Mutating a nanobody against an Spx/MgsR family regulator

This site on an Spx/MgsR family transcriptional regulator from Gammaproteobacteria offers little greasy surface. Its helices and loops present threonines, a glutamine, a histidine, a cysteine and a mix of charges, so a binder must replace the water around polar groups with partners of its own. All structures and outcomes here are computed predictions, and none has been checked by experiment.

The target sequence is: MIKLYGIKNCDTVRKARKWLEQKGIEHTFTDYRDEPLSKSELNGWYDAVGDKLLNKRSTTWKQLSDAERSADSKDAIVGLLAQHPTLIKRPVLVKADTVHVGFSDKDYQQFF

The starting nanobody is: EVQLVESGGGLVQAGGSLRLSCVASGIYDFGDGMAWYRQPPGNERDWVATIGDRGTAYADSVKGRFTVSRDNAKNTLYLQMNSLEPEDTATYYCWDDDGEIWGQGTLVTVSS

This is the structural model for those sequences.
């Protein structure tokens, strides 16, 4: 089962959803503003992709304190991601044991 | 398709003030985090100011002179620019975190 996560209003997420639909790939979509992610999910994703999960381009990142931006433990980083959905690089694609963040046509062609 | 539209740019003398506005075309709710960026002539796009659920943040070069605000009833982002300097000359862009979309830009020219 293909699972896609993101923020519904995001252009990048819409492009990923459209790509999957046009290819006839069955998937679920979770909008994590509506259905907040568990720390268990975030821990698993962080284990899979590491710092790639962190969206340092977000406006939320700009608003963090110096102490928060300097966080280097898994627990601290996952805590920030749980509190601030825009800090999660999106969309997140989960295919079997594989986790991928972001969208490009080139990347998705490689996975399907 | 939603577009962000900036307005309020123009030619102003050093020491002057301008107020920039950013609205979305169509029905679109801005998310938690929005920002202003600027691109000086011949340079890269630089972060200016952010407004989000944790308040506001500013680049050092504009602190005390620029104020970012939003009016949720009008669904509008503002940038009040006071004590303008020639170095503030740039095209100013609006950014919305949830949509990951840019505005088209509004030109600000500060003459000495």
């Amino acid at each position: 089962m293909i699972k896609l996560y993101g923020i519904k209003n995001c252009d990048t997420v819409r492009k990923a959803r459209k790509w999957l639909e046009q290819k006839g790939i069955e998937h679920t979509f979770t909008d994590y503003r509506d259905e907040p992610l568990s720390k268990s999910e975030l821990n698993g994703w962080y284990d899979a992709v590491g710092d790639k999960l962190l969206n340092k381009r977000s406006t939320t990142w700009k608003q963090l304190s110096d102490a928060e931006r300097s966080a280097d433990s898994k627990d601290a980083i996952v805590g920030l991601l749980a509190q601030h959905p825009t800090l999660i690089k999106r969309p997140v694609l989960v295919k079997a044991d594989t986790v991928h963040v972001g969208f490009s046509d080139k990347d998705y062609q490689q996975f399907f | 398709e939603v577009q962000l539209v900036e307005s309020g740019g123009g030619l102003v003398q050093a020491g002057g003030s301008l107020r920039l506005s950013c609205v979305a075309s169509g029905i679109y709710d801005f998310g938690d985090g929005m920002a202003w960026y600027r691109q000086p002539p011949g340079n890269e796009r630089d972060w200016v100011a952010t407004i989000g659920d944790r308040g506001t943040a500013y680049a050092d070069s504009v602190k005390g002179r620029f104020t970012v605000s939003r009016d949720n009833a009008k669904n509008t982002l503002y940038l009040q620019m006071n004590s303008l300097e020639p170095e503030d000359t740039a095209t100013y862009y609006c950014w919305d975190d949830d949509g990951e979309i840019w505005g088209q830009g509004t030109l600000v020219t500060v003459s000495s």

Numbering runs sequentially along each chain and follows no antibody scheme. Mutations are always in the binder, and each mutant is compared with the baseline, the best design up to that point. In the starting model, CDR3 lies along target residues C10 to T12, T59 and R90, CDR2 meets target Q63, and CDR1 reaches target R33.

D97H replaces a CDR3 aspartate that touches target S58, hydrogen bonds to the side chain and backbone of target T59, and binds target R90 through its own backbone. The mutation is predicted to be severely damaging. The mutant has no reliable placement on the target, plausibly because a bulky, mostly neutral ring cannot reproduce the hydrogen bonds of a compact carboxylate.

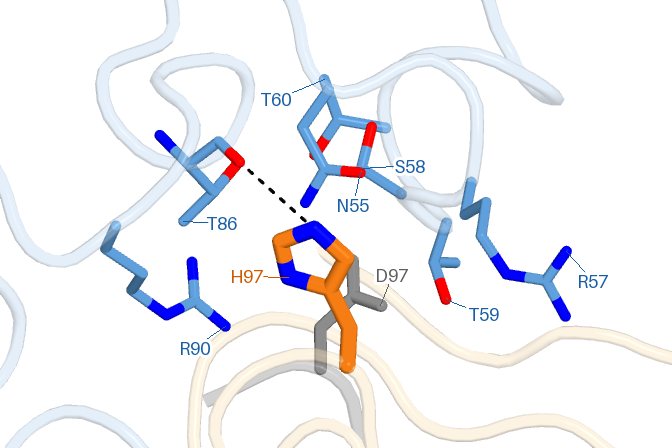
D97H near target S58, T59 and R90, with the old side chain in gray, the new one in orange and target residues in blue. These views use one predicted model apiece and draw its polar contacts as dashes; the text counts only contacts that most of the models share.

G33E adds an acidic side chain to CDR1, where the glycine only grazes target T59. The prediction is that this is damaging. No dependable complex emerges to explain it, though there may be too little room for a glutamate.

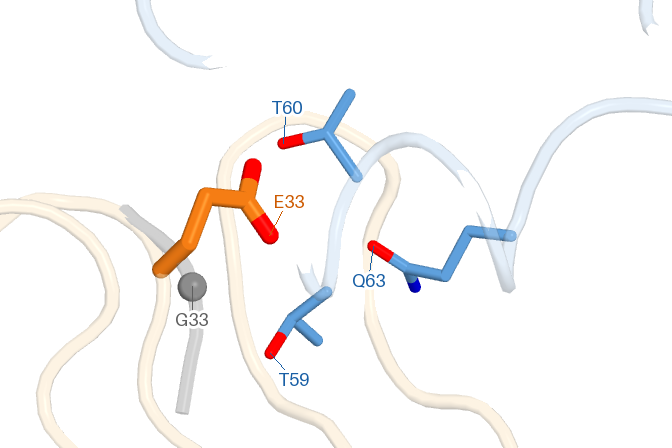
G33E beside target T59, T60 and Q63.

A57S/D97E/D98F/G99A alters a CDR2 alanine with no lasting contact and lengthens the aspartate at target T59. It also replaces binder D98, which touches target I7, pairs with R33 and makes backbone bonds to C10 and R90, and binder G99, whose backbone bonds to target D11. The set is predicted to be damaging. Its binding mode is uncertain, and although disturbing consecutive CDR3 contacts is a likely cause, no one mutation can be blamed.

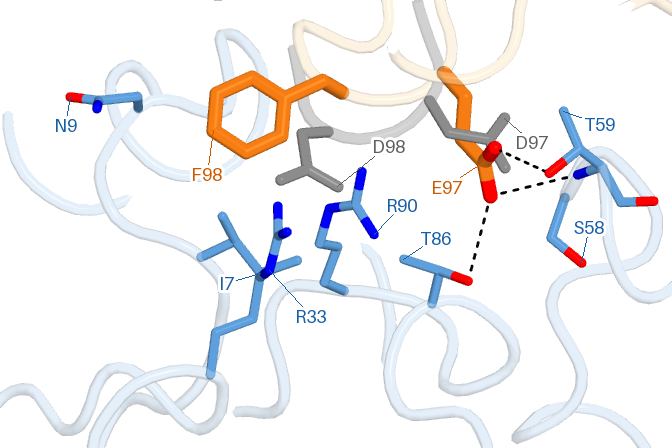
D97E and D98F among target I7, R33, T59 and R90.

In D53W, a CDR2 aspartate that only brushes target Q63 and H84 becomes tryptophan. This is predicted to be advantageous, and the mutant becomes the baseline. The indole rests against target T60 and H84, and the residue's backbone bonds to Q63. Binder R54 gains a bond to the target Q63 backbone, and binder D97 gains bonds to target T60. Exchanging a poorly partnered charge for real contact probably helps seat the loop.

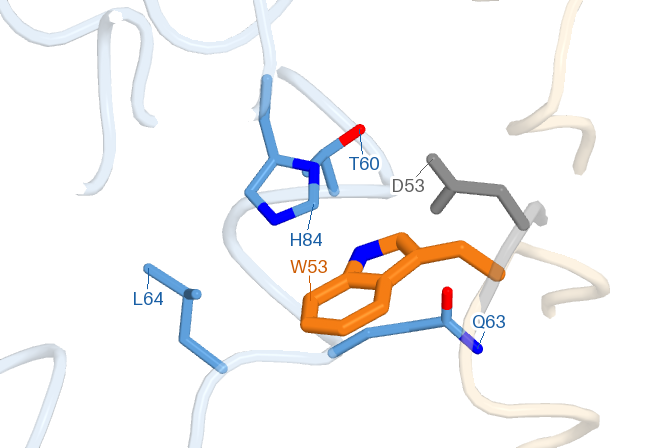
D53W with target T60, Q63 and H84.

Y28N/G52R/R54K/I101L changes a tyrosine lying against target N9, a glycine skimming target Q63, an arginine that bonds to target Q63 and pairs with E68, and an isoleucine touching target D11. Together they are predicted to be very damaging. The model cannot settle on a complex. Crowding by arginine in place of glycine is one possible cause, but it is not tested alone.

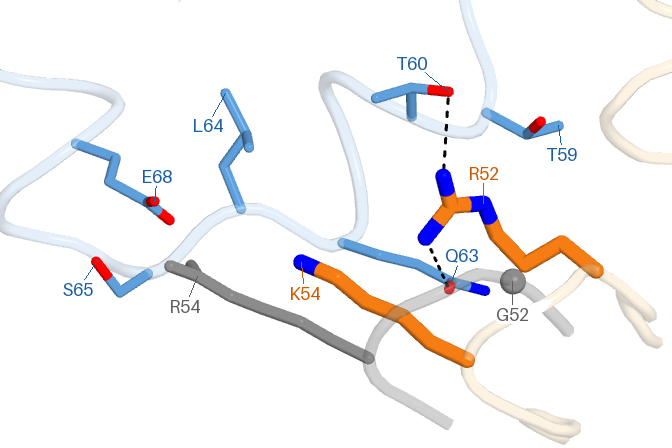
G52R and R54K near target T59, Q63 and E68.

R54L changes that same CDR2 arginine, the partner of target Q63 and E68, by itself. A damaging effect is predicted. Leucine still touches target Q63, but the hydrogen bonds and salt bridge are gone. Binder D97 also loses a bond to target T60, while the backbone of binder D29 gains one to target N9. Nonpolar contact alone seems insufficient at this polar patch.

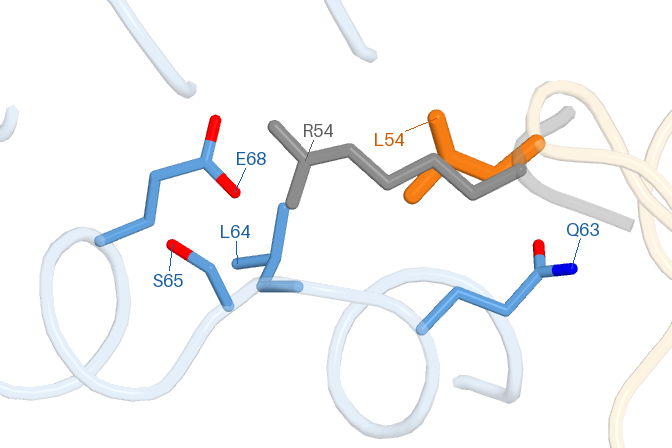
R54L alongside target Q63 and E68.

G33A/R54S/T56I/E100M replaces the arginine again, along with binder G33 and T56, which lightly touch target T59 and Q63 respectively. It also removes binder E100, which sits against target C10, bonds to T12 and forms a salt bridge with R90. This mutant is predicted to be damaging. The alanine meets target T59, binder W95 gains a bond there, and the serine bonds to target Q63, but the isoleucine finds no steady partner and binder W53 loses its backbone bond. Methionine keeps contact with target C10 and R90 without the polar interactions. Losing both salt bridges may outweigh the gains.

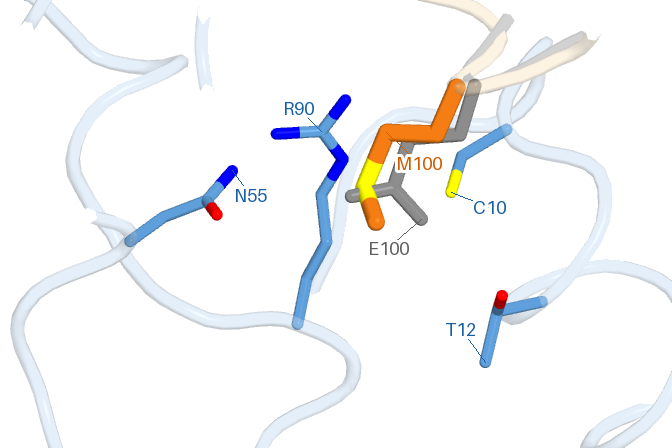
E100M next to target C10, T12 and R90.

G99Y puts an aromatic ring on the CDR3 glycine whose backbone pairs with that of target D11. The change is predicted to be advantageous and joins D53W in the baseline. The backbone bond survives, and the ring lies against target N9, which binder Y28 no longer touches. Binder D32 gains a bond to target T86, while binder D97 loses one to target T60. The likely benefit is added contact that leaves the backbone pairing intact.

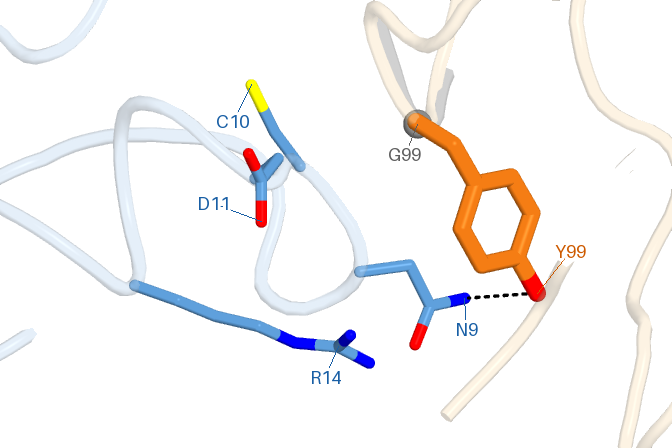
G99Y with target N9, C10 and D11.

W53S/R54Y/D98S/E100D changes both CDR2 and CDR3. In the baseline, the tryptophan touches target H84, and the arginine touches target Q63 and pairs with E68. The aspartate contacts target I7, R33 and R90, and the glutamate contacts target C10, T12 and R90. The combination is predicted to be advantageous, and all four mutations are carried forward.

Binder S53 and Y54 now bond to target Q63 through their backbones, and the tyrosine lies against Q63 and H84, hydrogen bonding to the histidine. Binder S98 pairs backbones with target C10, while binder D100 keeps target C10 and T12 and forms its salt bridge with R57. Binder T50 leaves target Q63 and, with binder A57, meets target K62. Binder D32 trades its bond to target T86 for a backbone bond to T59. Credit cannot be divided, but the tyrosine may take over the tryptophan's role at target H84, and the salt bridge to target E68 appears dispensable.

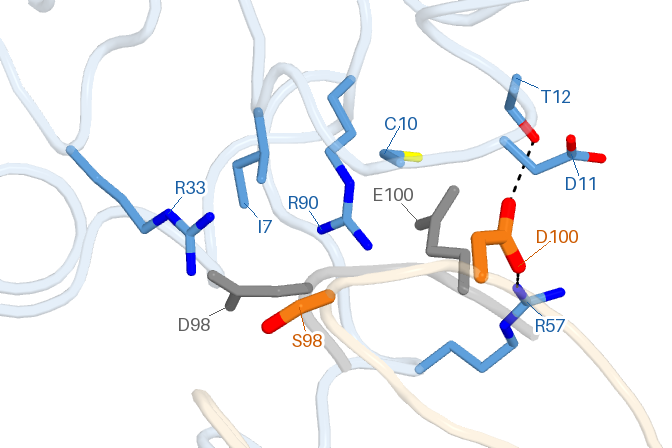
E100D and D98S among target C10, T12, R33, R57 and R90.

T50E/G52Y/Y54A/Y99W replaces the threonine against target T59 and K62, the glycine near target Q63, the tyrosine at target Q63 and H84, and the tyrosine at target N9 and D11. The predicted result is heavily damaging, with no trustworthy complex. Enlarging two small CDR2 residues while stripping away a contacting ring could each contribute.

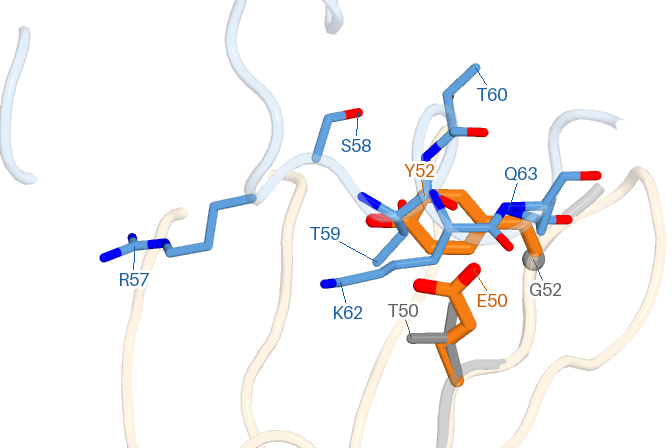
T50E and G52Y, overlaid on the baseline pose, with target T59, K62 and Q63.

T50H changes only the threonine that sits against target T59 and K62. It is predicted to be strongly damaging. The nanobody has no well-defined position, which suggests that a ring does not fit where the short threonine does.

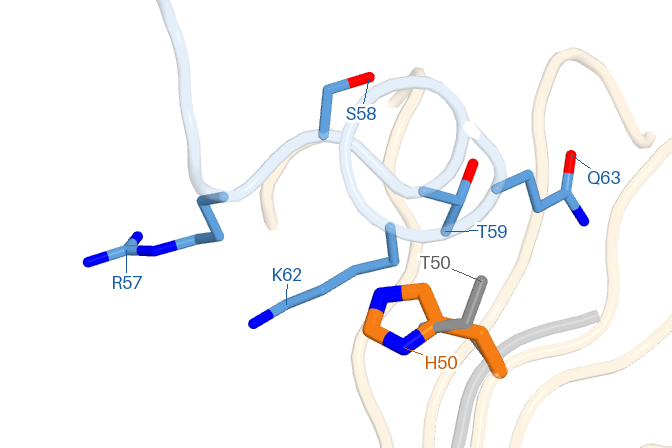
T50H facing target T59, K62 and Q63.

D32N/G33N/Y54H/D100L neutralizes binder D32, which pairs with target R33 and contacts T59 and T86, and binder D100, which engages target C10, T12 and R57. It also changes the glycine near target T59 and the tyrosine at target Q63 and H84. These mutations are predicted to be severely damaging as a group. No clear binding mode remains, and removing the acidic partners of two target arginines is a reasonable, though unisolated, explanation.

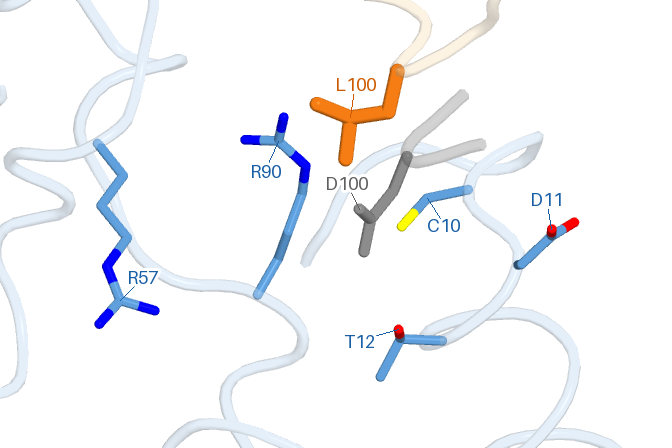
D100L beside target C10, T12 and R57.

D32Q/G52Y/S98E/I101R replaces the acid paired with target R33, the glycine near target Q63, the serine backbone-bonded to target C10 and the isoleucine against target D11. Here the prediction is highly damaging. The placement is too uncertain to show why, although an arginine introduced near an aspartate evidently does not guarantee a gain.

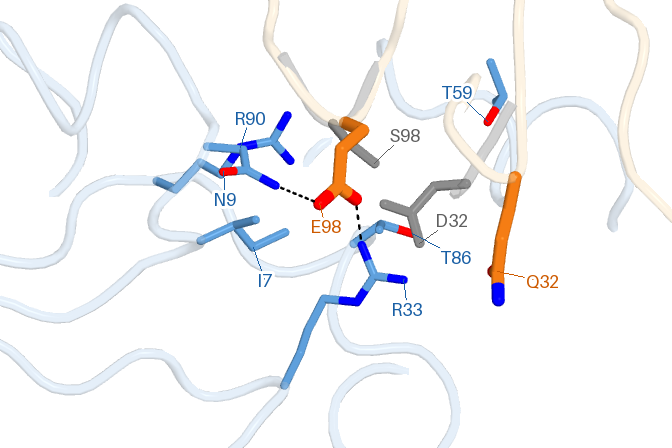
S98E and D32Q near target I7, R33, T86 and R90.

D97K reverses the charge of an aspartate that, in this baseline, bonds to target S58 and T59 and forms a salt bridge with R90. The reversal is predicted to be very damaging, and no credible complex forms in the model. Lysine cannot accept those side-chain hydrogen bonds and would bring positive charge toward the arginine. Together with D97H, this points to a need for a small acid.

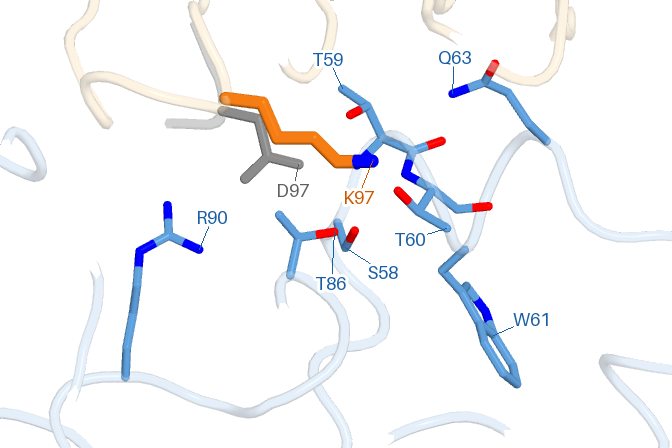
D97K, overlaid on the baseline pose, with target S58, T59 and R90.

T50Y places a phenol ring where threonine contacts target T59 and K62. It is predicted to be markedly damaging. As with histidine, the model finds no convincing arrangement, again consistent with limited space.

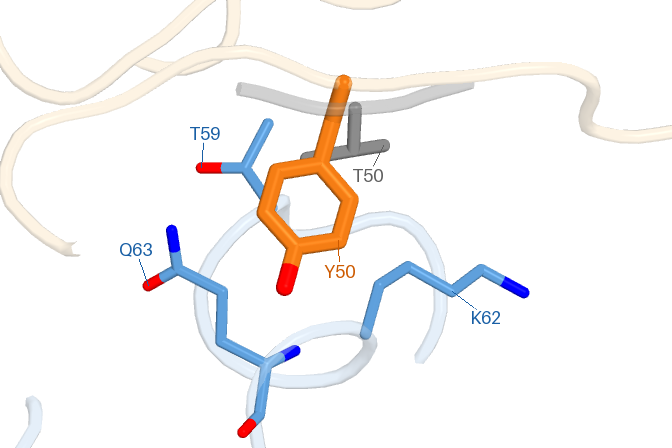
T50Y near target T59, K62 and Q63.

G55T adds a branched side chain to the CDR2 glycine whose backbone bonds to target Q63. The mutation is predicted to be severely damaging. Threonine does bond to target Q63, and binder T50 regains contact there, but binder Y54 loses its hold on target Q63 and its bond to H84. Glycine probably permits a loop shape that positions the neighboring tyrosine.

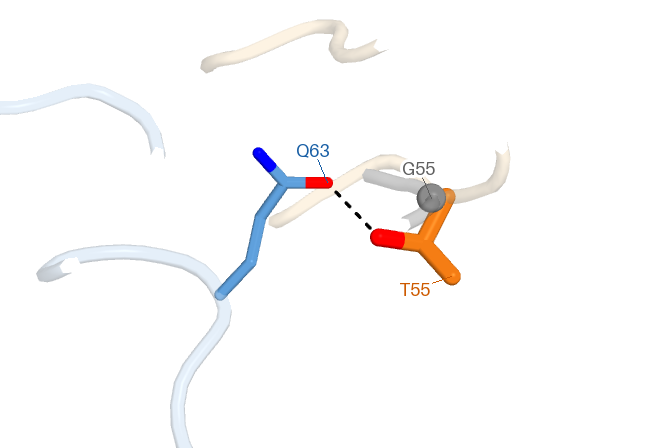
G55T next to target Q63.

The best design overall is the W53S/R54Y/D98S/E100D mutant, which differs from the start by D53S/R54Y/D98S/G99Y/E100D. It is predicted to be far better than the starting nanobody, with moderate confidence in the modelled interface.

Its sequence is: EVQLVESGGGLVQAGGSLRLSCVASGIYDFGDGMAWYRQPPGNERDWVATIGSYGTAYADSVKGRFTVSRDNAKNTLYLQMNSLEPEDTATYYCWDDSYDIWGQGTLVTVSS

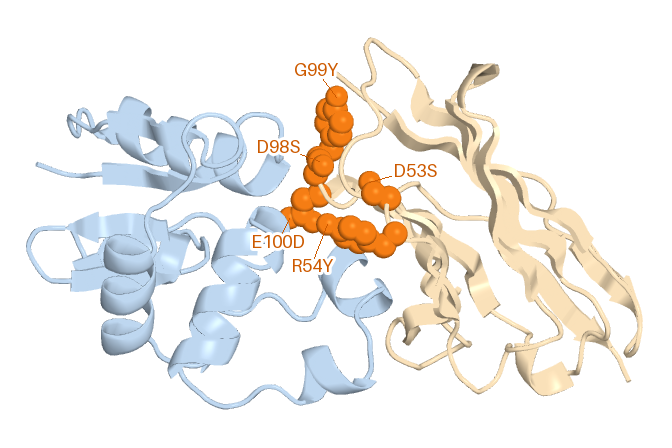
The final complex, with the target in pale blue, the binder in pale orange and side chains that differ from the start as orange spheres.

For this target, the predictions favor short acidic side chains facing its arginines. The clearest case is binder D97, at target S58, T59 and R90. Binder D32 at target R33 and binder D100 at target T12 and R57 fit the pattern, but were only changed in groups. CDR3 is best left pairing backbones with target C10 and D11, with tyrosine at binder position 99 covering target N9. In CDR2, the models favor backbone bonds to target Q63, an aromatic residue reaching target H84, a small threonine at position 50 and glycine at 55. They disfavor histidine or lysine at binder position 97, rings at 50, leucine at 54, glutamate at 33 and threonine at 55. Large side chains at binder position 52 also deserve caution, although they appear only alongside other mutations.